Reshaping a nanobody against Fusobacterium SarZ

The target is SarZ, a helix-turn-helix transcriptional regulator from Fusobacterium. The starting nanobody is modelled on a site where helices bearing tyrosines, a leucine and several lysines lie beside a strand and its neighbouring loops.

Target sequence: MKIENVKRMLDSFYEAGRILDYLPPLPEGVNISYIHILDSVYTLSLKKEFVRVSDVSKDRNLPLSGITRTVKEMEKKGYLQKIISENDARVVNLSLTEKGKELYTIFVKIYQKELSKILKEVSEEKILITIETILEISKIIKNQKINLINKC

Starting nanobody: QVQLVESGGGLVQAGGSLRLSCAASGSISRIEHMGWYRQAPGKQRELVAVISSLGVTDYADSVEGRSTISSDNAKNTVYLQLSSLKPEDTAVYYCNAKLTSPGDKRYLRSYWGQGTQVTVSS

A model of the two together, with the target as the first chain:
């Protein structure tokens, strides 16, 4: 990888962060991570009878401890609930409350649909390559530990 | 009680397409999602595609890119369009609907159709 292209790549990640700032603001007290967790719980529930916090951690590729903390906040704010299995009291499952479904519908489903319309001019092939490339780079960097202190 | 009636199965040549439909009738509470499962001889039943009441879809990897699930909520009907059919798609296809439980909306009850045979000839 040419060093100049590494710099261009890192600069583009900064611009990607700015794109997120252009998105419509979330309601007061709602973190973007709430939207991602609601989406994960809802979509996993289409395939799984029970959705656990660990399933969300795997789906989002994020540490379990961070997901657990955010889920607790979302329960307190009334967006998520935990349901104990009728067949096994040790199985605790996540589901959206009615308040959580309202938030999900407005911000995840409707928002994504409107963004799809706005972005119709963007090549779908380029979008798919971009997604794959970001995930590949993320995995490589996450698995490697670069320590500049030791190299100085 | 809820009845699910599948239609659109049959014999199809490899590379062909099929369109399955499933209509729900009876005492229908709130349908949370409907979908299609399939079971080949000697195998376990597996998900093919599912669509939620909000229009959110999910597909098994084996049919991703060659399948489309859709719904007509006014008719409580779900459709599966499957193209580029392969002999390994041969199975009995079952409609499934998950409705809210009458006593507790947090829980879902699952209802199954009788199945429709799809046979893909090589």

Every structure and binding outcome here is computed, and none comes from measurement. Numbering runs sequentially along each chain, not by an antibody scheme. All swaps are in the binder, whose recognition loops are CDR1, CDR2 and CDR3. Each variant is made from and compared with the reference, the best design so far.

Problem. Would Arg30 to Lys, Val56 to Ala and Tyr107 to Val likely compromise the binder's hold?

Solution. Yes, probably severely, so the starting design remains the reference. There, Arg30 in CDR1 forms a salt bridge with target Glu98, Val56 in CDR2 rests on target Tyr42 and Leu46, and Tyr107 in CDR3 lies against target Ile83 and Glu86. The variant has no reliable placement. Smaller side chains may leave gaps, but no single swap can be blamed.

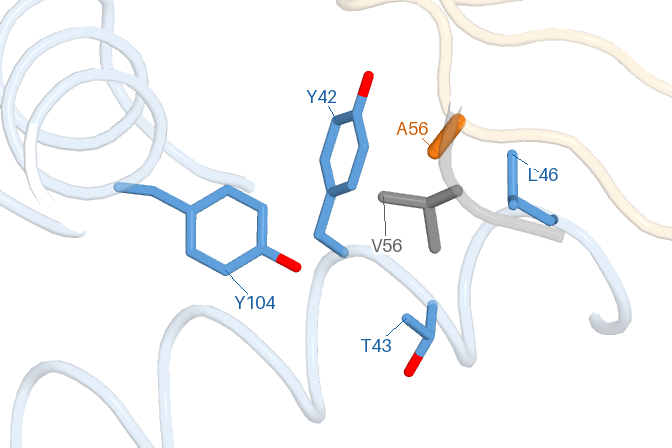
Val56 to Ala, with the old side chain gray, the new one orange, and target Tyr42, Leu46 and Tyr104 blue. These views use one predicted model apiece and draw its polar contacts as dashes; a bond that most other predictions lack is treated as absent in the text.

Problem. Do Ser52 to Thr, Asp58 to Gly and Tyr107 to Phe weaken the predicted interaction?

Solution. No, its predicted strength is essentially unaffected, and the reference stays. The binder does shift, however. Ser52 hydrogen-bonds to target Tyr42, whereas Thr52 bonds to target Glu114. Gly58 cannot keep the aspartate's salt bridge to target Lys47, and Phe107 leaves the strand for target Glu28. This tie says little about what the original site tolerates.

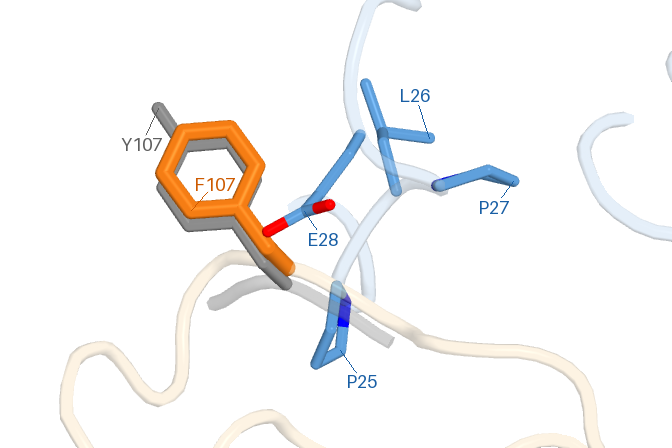
Tyr107 to Phe near target Pro27 and Glu28, with the old binder overlaid on the new pose.

Problem. What is the expected affinity change for Ser101 to Gly, Gly103 to Tyr and Lys105 to Glu?

Solution. A large predicted decrease, so the swaps are dropped. None of the original CDR3 residues touches the target consistently, and the variant cannot be placed with confidence, so contacts offer no explanation. Relocating a glycine may change the shapes the loop can adopt.

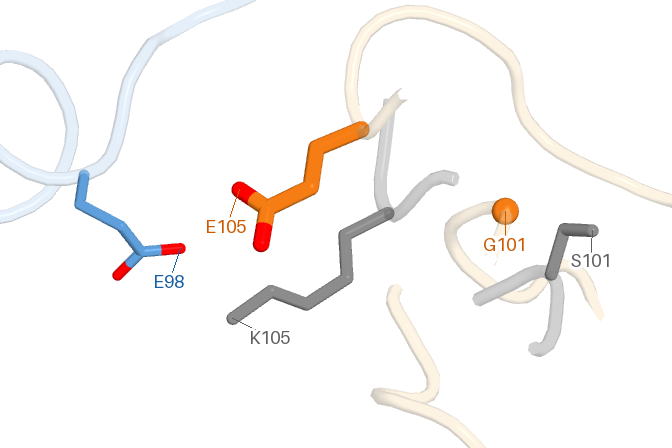
Ser101 to Gly and Lys105 to Glu, shown with target Glu98.

Problem. Is Ser52 to Asp with Asp58 to Tyr and Tyr107 to Arg a gain-of-affinity combination?

Solution. No, it sharply reduces predicted affinity, and the reference stands. The original residues bond to target Tyr42, Lys47 and the Ile84 backbone respectively, while the variant finds no convincing fit. One possible cost is placing a charge at binder position 52, beside the target's nonpolar Leu46.

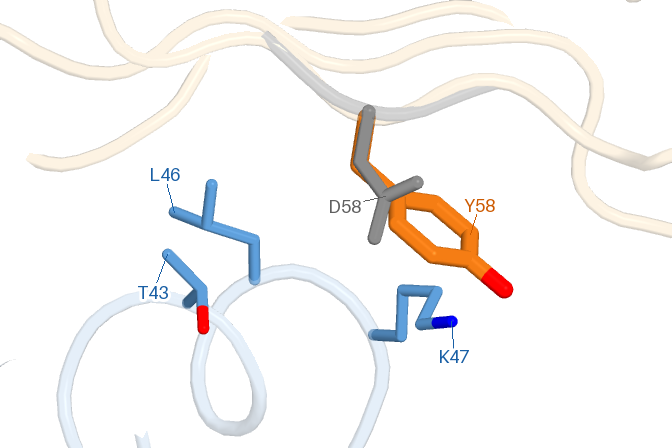
Asp58 to Tyr near target Leu46 and Lys47, with the variant overlaid on the earlier pose.

Problem. For His33 to Phe, Lys98 to Arg and Thr100 to Leu, which way does binding move?

Solution. Upward: predicted binding improves greatly, and this variant becomes the reference. In CDR1, His33 touches only target Leu46, while the less polar Phe33 also reaches target Tyr42 and Ser45. In CDR3, Lys98 and Thr100 have no steady partners. Arg98 now hydrogen-bonds to the backbone of target Ser45, Leu46 and Lys48, and Leu100 meets target Ile83. Arginine's broad, branched tip plausibly suits the exposed carbonyls at a helix end, though the swaps share the credit.

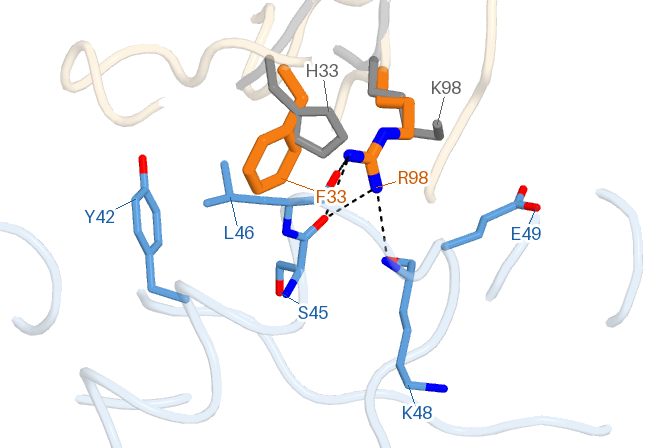
His33 to Phe and Lys98 to Arg near target Tyr42, Ser45, Leu46 and Lys48, with the old binder overlaid on the new pose.

Problem. Would Val56 to Asp, Asp58 to Glu and Arg98 to Trp likely compromise the hold?

Solution. Unlikely; the predicted hold is about the same, and the reference is kept. The pose changes, with Trp98 against target Pro27 and the arginine's backbone bonds gone. Position 56 leaves the target's tyrosines to pair with its Lys117, and position 58 trades target Lys47 for Lys109 and Lys113. These new salt bridges may offset the losses.

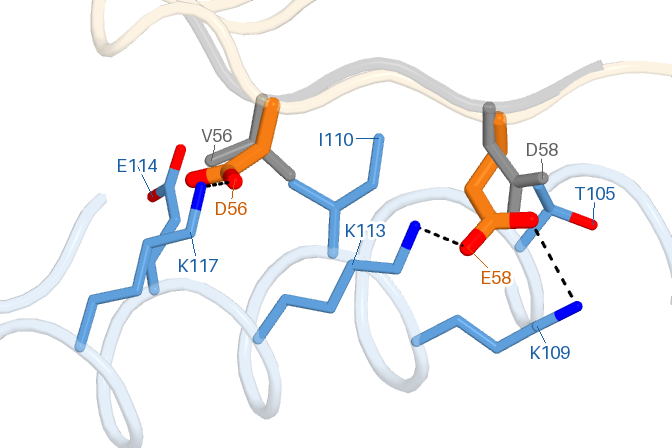
Val56 to Asp and Asp58 to Glu near target Lys109, Lys113 and Lys117, with the old binder overlaid on the new pose.

Problem. Do Lys105 to Asp, Leu108 to Ile and Ser110 to Thr weaken the interaction?

Solution. No, the modelled interaction tightens, making this the new reference. Unlike the lysine, Asp105 engages target Gln81, through a backbone hydrogen bond. Ser110 only grazes target Glu49, whereas Thr110 makes a backbone hydrogen bond with target Asn87. Ile108 retains the leucine's packing against target Ile83 and its backbone pairing with target Ile84 and Glu86. Binder Ser101 gains a bond to target Glu86, although Leu100 loses its contact. The swaps may together seat CDR3 better along the strand.

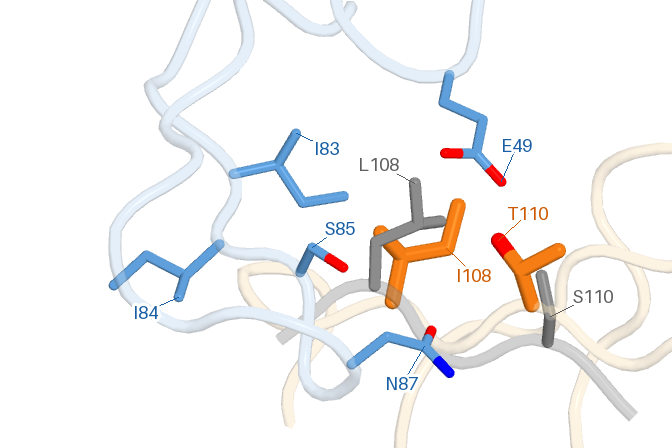
Leu108 to Ile and Ser110 to Thr beside target Glu49, Ile83, Ile84 and Asn87.

Problem. What affinity change is expected for Phe33 to His, Asp105 to Lys and Ile108 to Leu?

Solution. A large predicted decrease, so these reversions are discarded. His33 still touches target Leu46 and bonds to the target's Ser45 backbone. However, Lys105 loses target Gln81, and Leu108 loses the backbone pairing with the strand. Binder Ser101 and Thr110 also lose their bonds, suggesting that the disturbance spreads along CDR3.

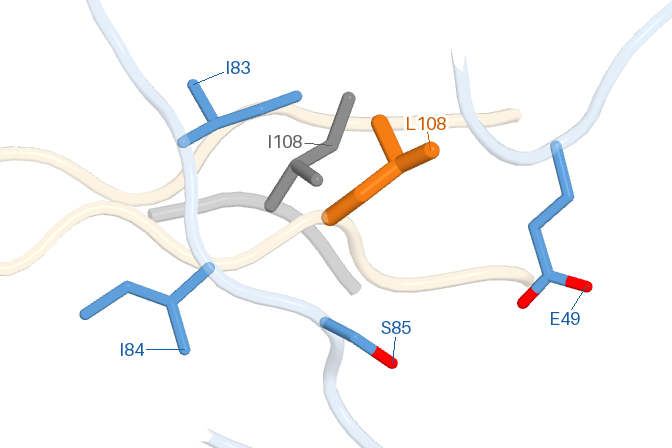
Ile108 to Leu beside target Glu49, Ile83 and Ile84.

Problem. Is Ser52 to Asn with Leu54 to Asn and Tyr107 to Trp a gain-of-affinity combination?

Solution. No, predicted affinity falls steeply, and the reference holds. There, Ser52 bonds to target Tyr42, Leu54 nestles among target Tyr42, Lys101 and Tyr104, and Tyr107 covers target Ile84 and Glu86. No dependable complex emerges for the variant. A polar asparagine may be a poor substitute for leucine among aromatic rings.

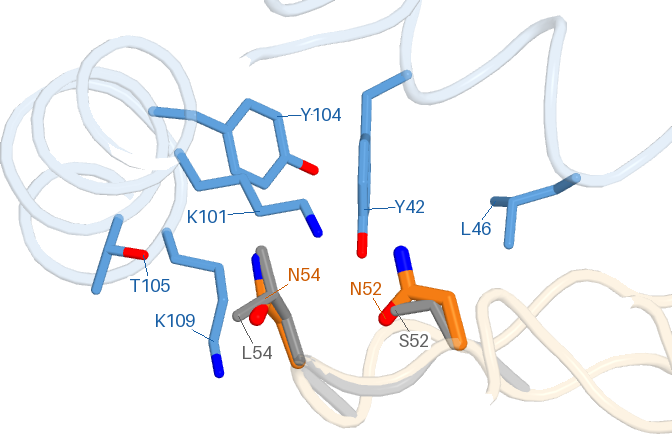
Leu54 to Asn and Ser52 to Asn near target Tyr42, Lys101 and Tyr104, with the variant overlaid on the earlier pose.

Problem. For Phe33 to Val, Tyr107 to Lys and Ile108 to Tyr, which way does binding move?

Solution. Neither way appreciably in the prediction, so the reference remains. Val33 only brushes target Leu46, and Lys107 keeps target Glu86 but loses Ile84. Tyr108 preserves the backbone pairing, spreads over the target strand from Ile83 to Ser85, and hydrogen-bonds to target Glu49 and Asn93. Its reach may compensate for the packing lost elsewhere.

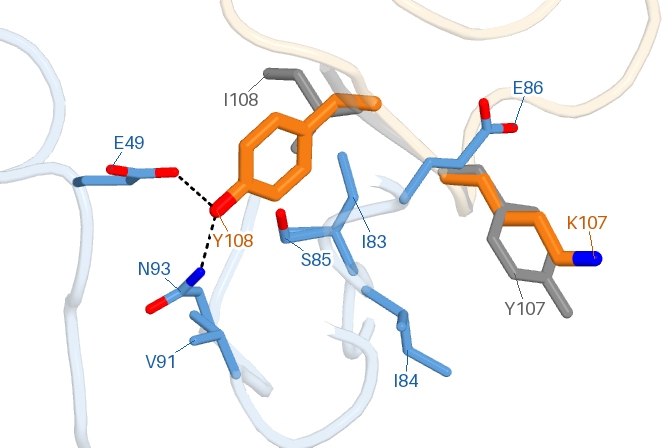
Ile108 to Tyr and Tyr107 to Lys with target Glu49, Ile83, Glu86 and Asn93.

Problem. Would Ser52 to Ala, Asp105 to Ser and Arg109 to Lys likely compromise the hold?

Solution. Yes, the predicted hold is far weaker, and the swaps are set aside. Alanine lacks the hydroxyl that Ser52 offers target Tyr42, which may matter despite the small change in size. But Asp105 and Arg109 also have partners, target Gln81 and Glu86, and the variant's position is too uncertain to show which contacts survive.

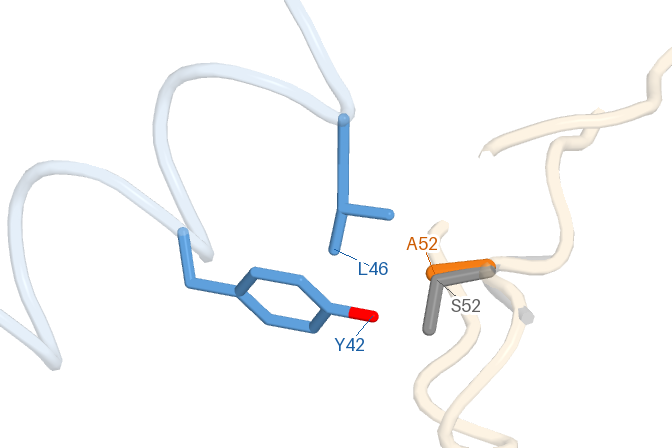
Ser52 to Ala beside target Tyr42 and Leu46.

Problem. Do Ser52 to Asp, Tyr107 to Arg and Ile108 to Arg weaken the interaction?

Solution. Yes, the computed interaction weakens greatly, leaving the reference in place. Charges replace neutral residues that lie against target Tyr42, Ile84 and Ile83 respectively, and no trustworthy pose results. Stripping water from charged groups to meet these largely nonpolar surfaces is probably costly.

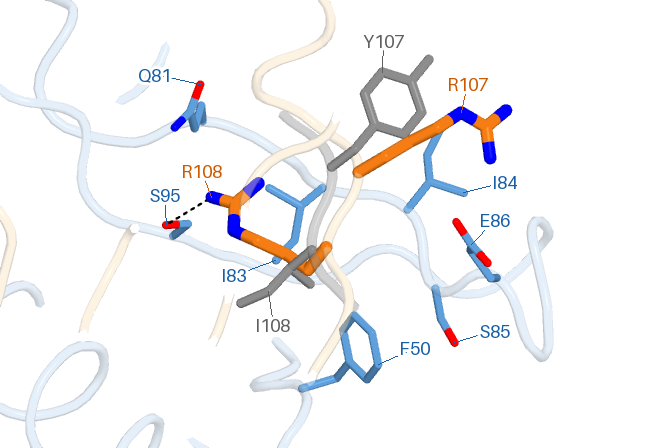
Ile108 to Arg and Tyr107 to Arg along target Ile83, Ile84 and Glu86.

Problem. What is the expected affinity change for Phe33 to Gln, Ser52 to Phe and Asp105 to Glu?

Solution. A steep predicted decrease, and the reference is unchanged. The variant, which has no settled placement, removes the ring lying on target Ser45 and Leu46 and lengthens the residue next to target Gln81. It also replaces the small hydroxyl partner of target Tyr42 with a ring that may crowd the helix.

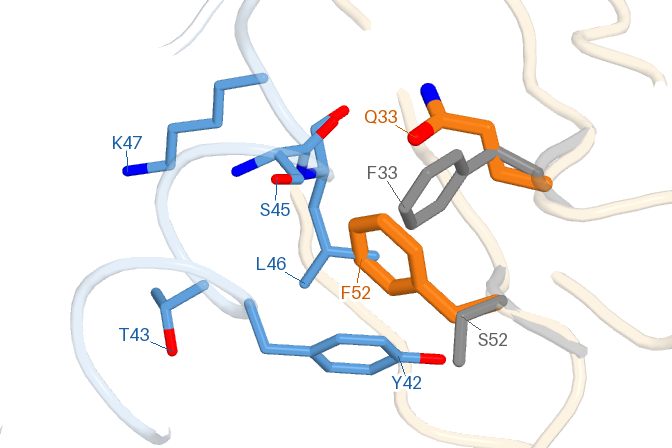
Ser52 to Phe and Phe33 to Gln near target Tyr42, Ser45 and Leu46, with the variant overlaid on the earlier pose.

Problem. Is Arg30 to Gly with Leu54 to Tyr and Arg98 to Gly a gain-of-affinity combination?

Solution. No, predicted affinity is much lower, and the reference stays. The glycines replace neither Arg30's salt bridge to target Glu98 nor Arg98's bonds to the helix end. The binder adopts another pose, with Tyr54 against target Glu114 instead of the tyrosine patch. Losing both arginines plausibly removes anchors for the earlier orientation.

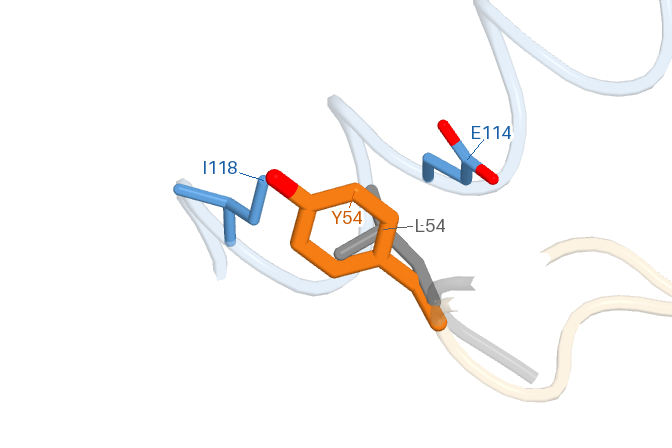
Leu54 to Tyr near target Glu114 and Ile118, with the old binder overlaid on the new pose.

Problem. For Phe33 to Ile, Ser52 to His and Leu54 to Trp, which way does binding move?

Solution. Downward: predicted binding deteriorates badly, so nothing is carried forward. Ile33 loses the ring's contacts with target Ser45 and Leu46. His52 still bonds to target Tyr42, and Trp54 gives up target Tyr104 while bonding to target Thr105. Binder Val56 also slips off target Tyr42. Hydrogen bonds appear elsewhere, but apparently cannot make up for the disturbed packing.

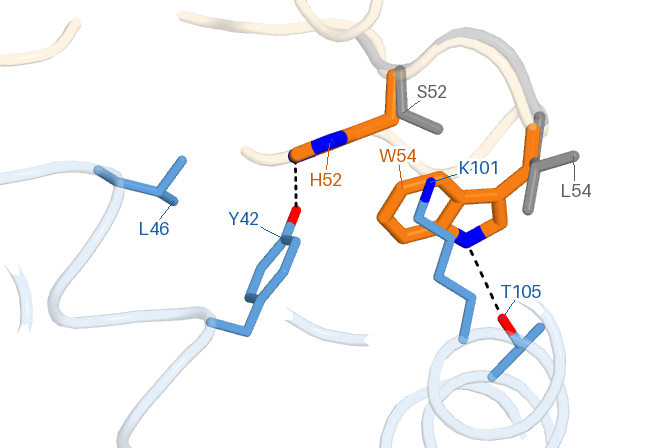
Leu54 to Trp and Ser52 to His near target Tyr42, Lys101 and Thr105, with the old binder overlaid on the new pose.

Problem. Would Asp58 to Tyr, Ser101 to Thr and Ile108 to Leu likely compromise the hold?

Solution. Unlikely; the hold is predicted to stay about level, and the reference is retained. Tyr58 still lies against target Leu46 and Lys47, without the salt bridge. Thr101 loses target Glu86, and Leu108 leaves the strand for target Glu49 and Phe50. New contacts from binder Asp105 to target Ile84 and binder Arg106 to target Gln81 may compensate. Leucine at 108 therefore need not bring a large loss.

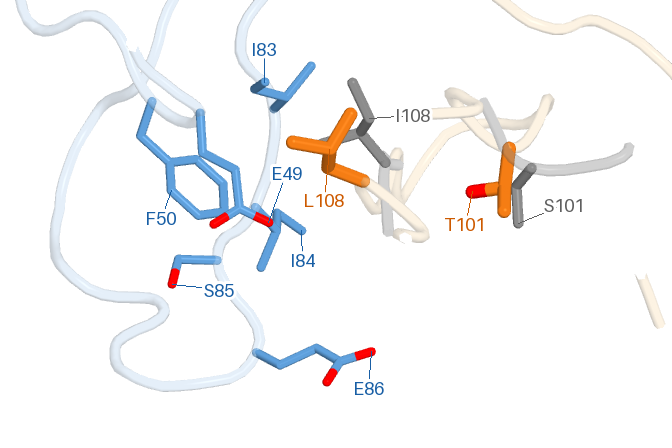
Ile108 to Leu and Ser101 to Thr with target Glu49, Phe50, Ile83 and Glu86.

Problem. Do Ser53 to Thr, Val56 to Ile and Arg106 to Met weaken the interaction?

Solution. Yes, it is predicted to weaken drastically, and the reference stands. There, Ser53 skims target Tyr42 and Lys101, Val56 fits against target Tyr42, Tyr104 and Lys109, and Arg106 pairs backbone to backbone with target Ile84. The variant cannot be reliably positioned. Extra bulk may crowd CDR2, but the contacts do not settle the cause.

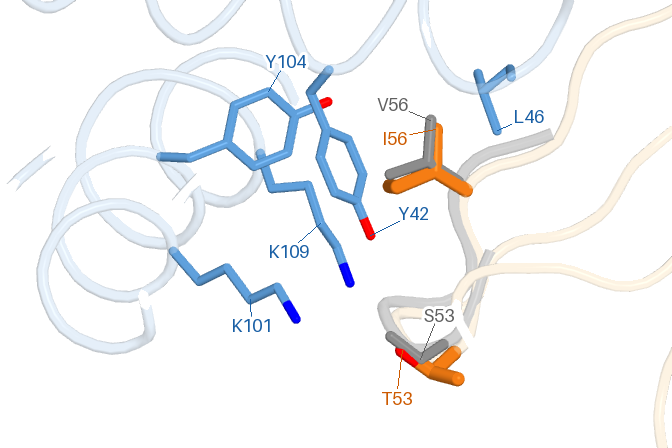
Val56 to Ile and Ser53 to Thr near target Tyr42, Lys101 and Tyr104, with the variant overlaid on the earlier pose.

Problem. What affinity change is expected for Phe33 to Gly, Ser52 to Asn and Leu54 to Met?

Solution. A large predicted decrease, so the reference is kept. Glycine removes the ring covering target Ser45 and Leu46, while the other swaps alter close partners of target Tyr42. No clear binding arrangement emerges, perhaps because neighbouring supports on one helix are disturbed together.

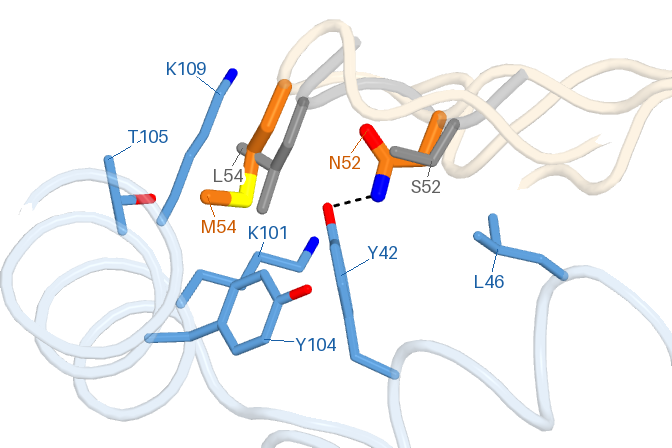
Leu54 to Met and Ser52 to Asn beside target Tyr42, Leu46, Lys101 and Tyr104.

The best design overall combines His33 to Phe, Lys98 to Arg and Thr100 to Leu with Lys105 to Asp, Leu108 to Ile and Ser110 to Thr. It is predicted to bind far better than the start, with a confidently modelled interface.

Final nanobody: QVQLVESGGGLVQAGGSLRLSCAASGSISRIEFMGWYRQAPGKQRELVAVISSLGVTDYADSVEGRSTISSDNAKNTVYLQLSSLKPEDTAVYYCNARLLSPGDDRYIRTYWGQGTQVTVSS

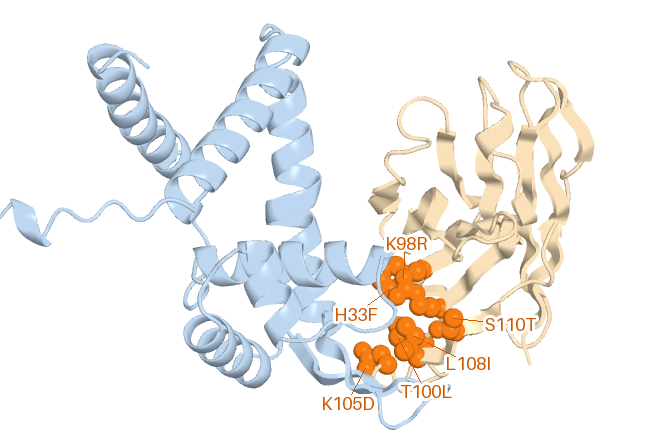
The whole final complex, with the target pale blue, the binder pale orange and side chains that differ from the start as orange spheres.

On the target's helices, the predictions favor nonpolar cover around Tyr42, Leu46 and Tyr104, supplied by binder Phe33, Val50, Leu54 and Val56, with the small Ser52 hydroxyl bonding to target Tyr42. Around this patch they favor complementary charges: binder Arg30, Glu32 and Asp58 face target Glu98, Lys101 and Lys47, though the last salt bridge appears dispensable. Binder Arg98 supplies hydrogen bonds to the helix end.

Along the target's strand, they favor a CDR3 that pairs its backbone with Ile84 and Glu86 through binder positions 106 and 108, flanked by Asp105 and Thr110. Isoleucine suits position 108, and tyrosine is a plausible alternative.

Because the swaps come in groups, these preferences remain inferences. With that limit, the predictions argue against replacing Ser52 or Leu54 in this pose, removing Arg30 and Arg98 together, or loading the nonpolar contacts with several charges at once.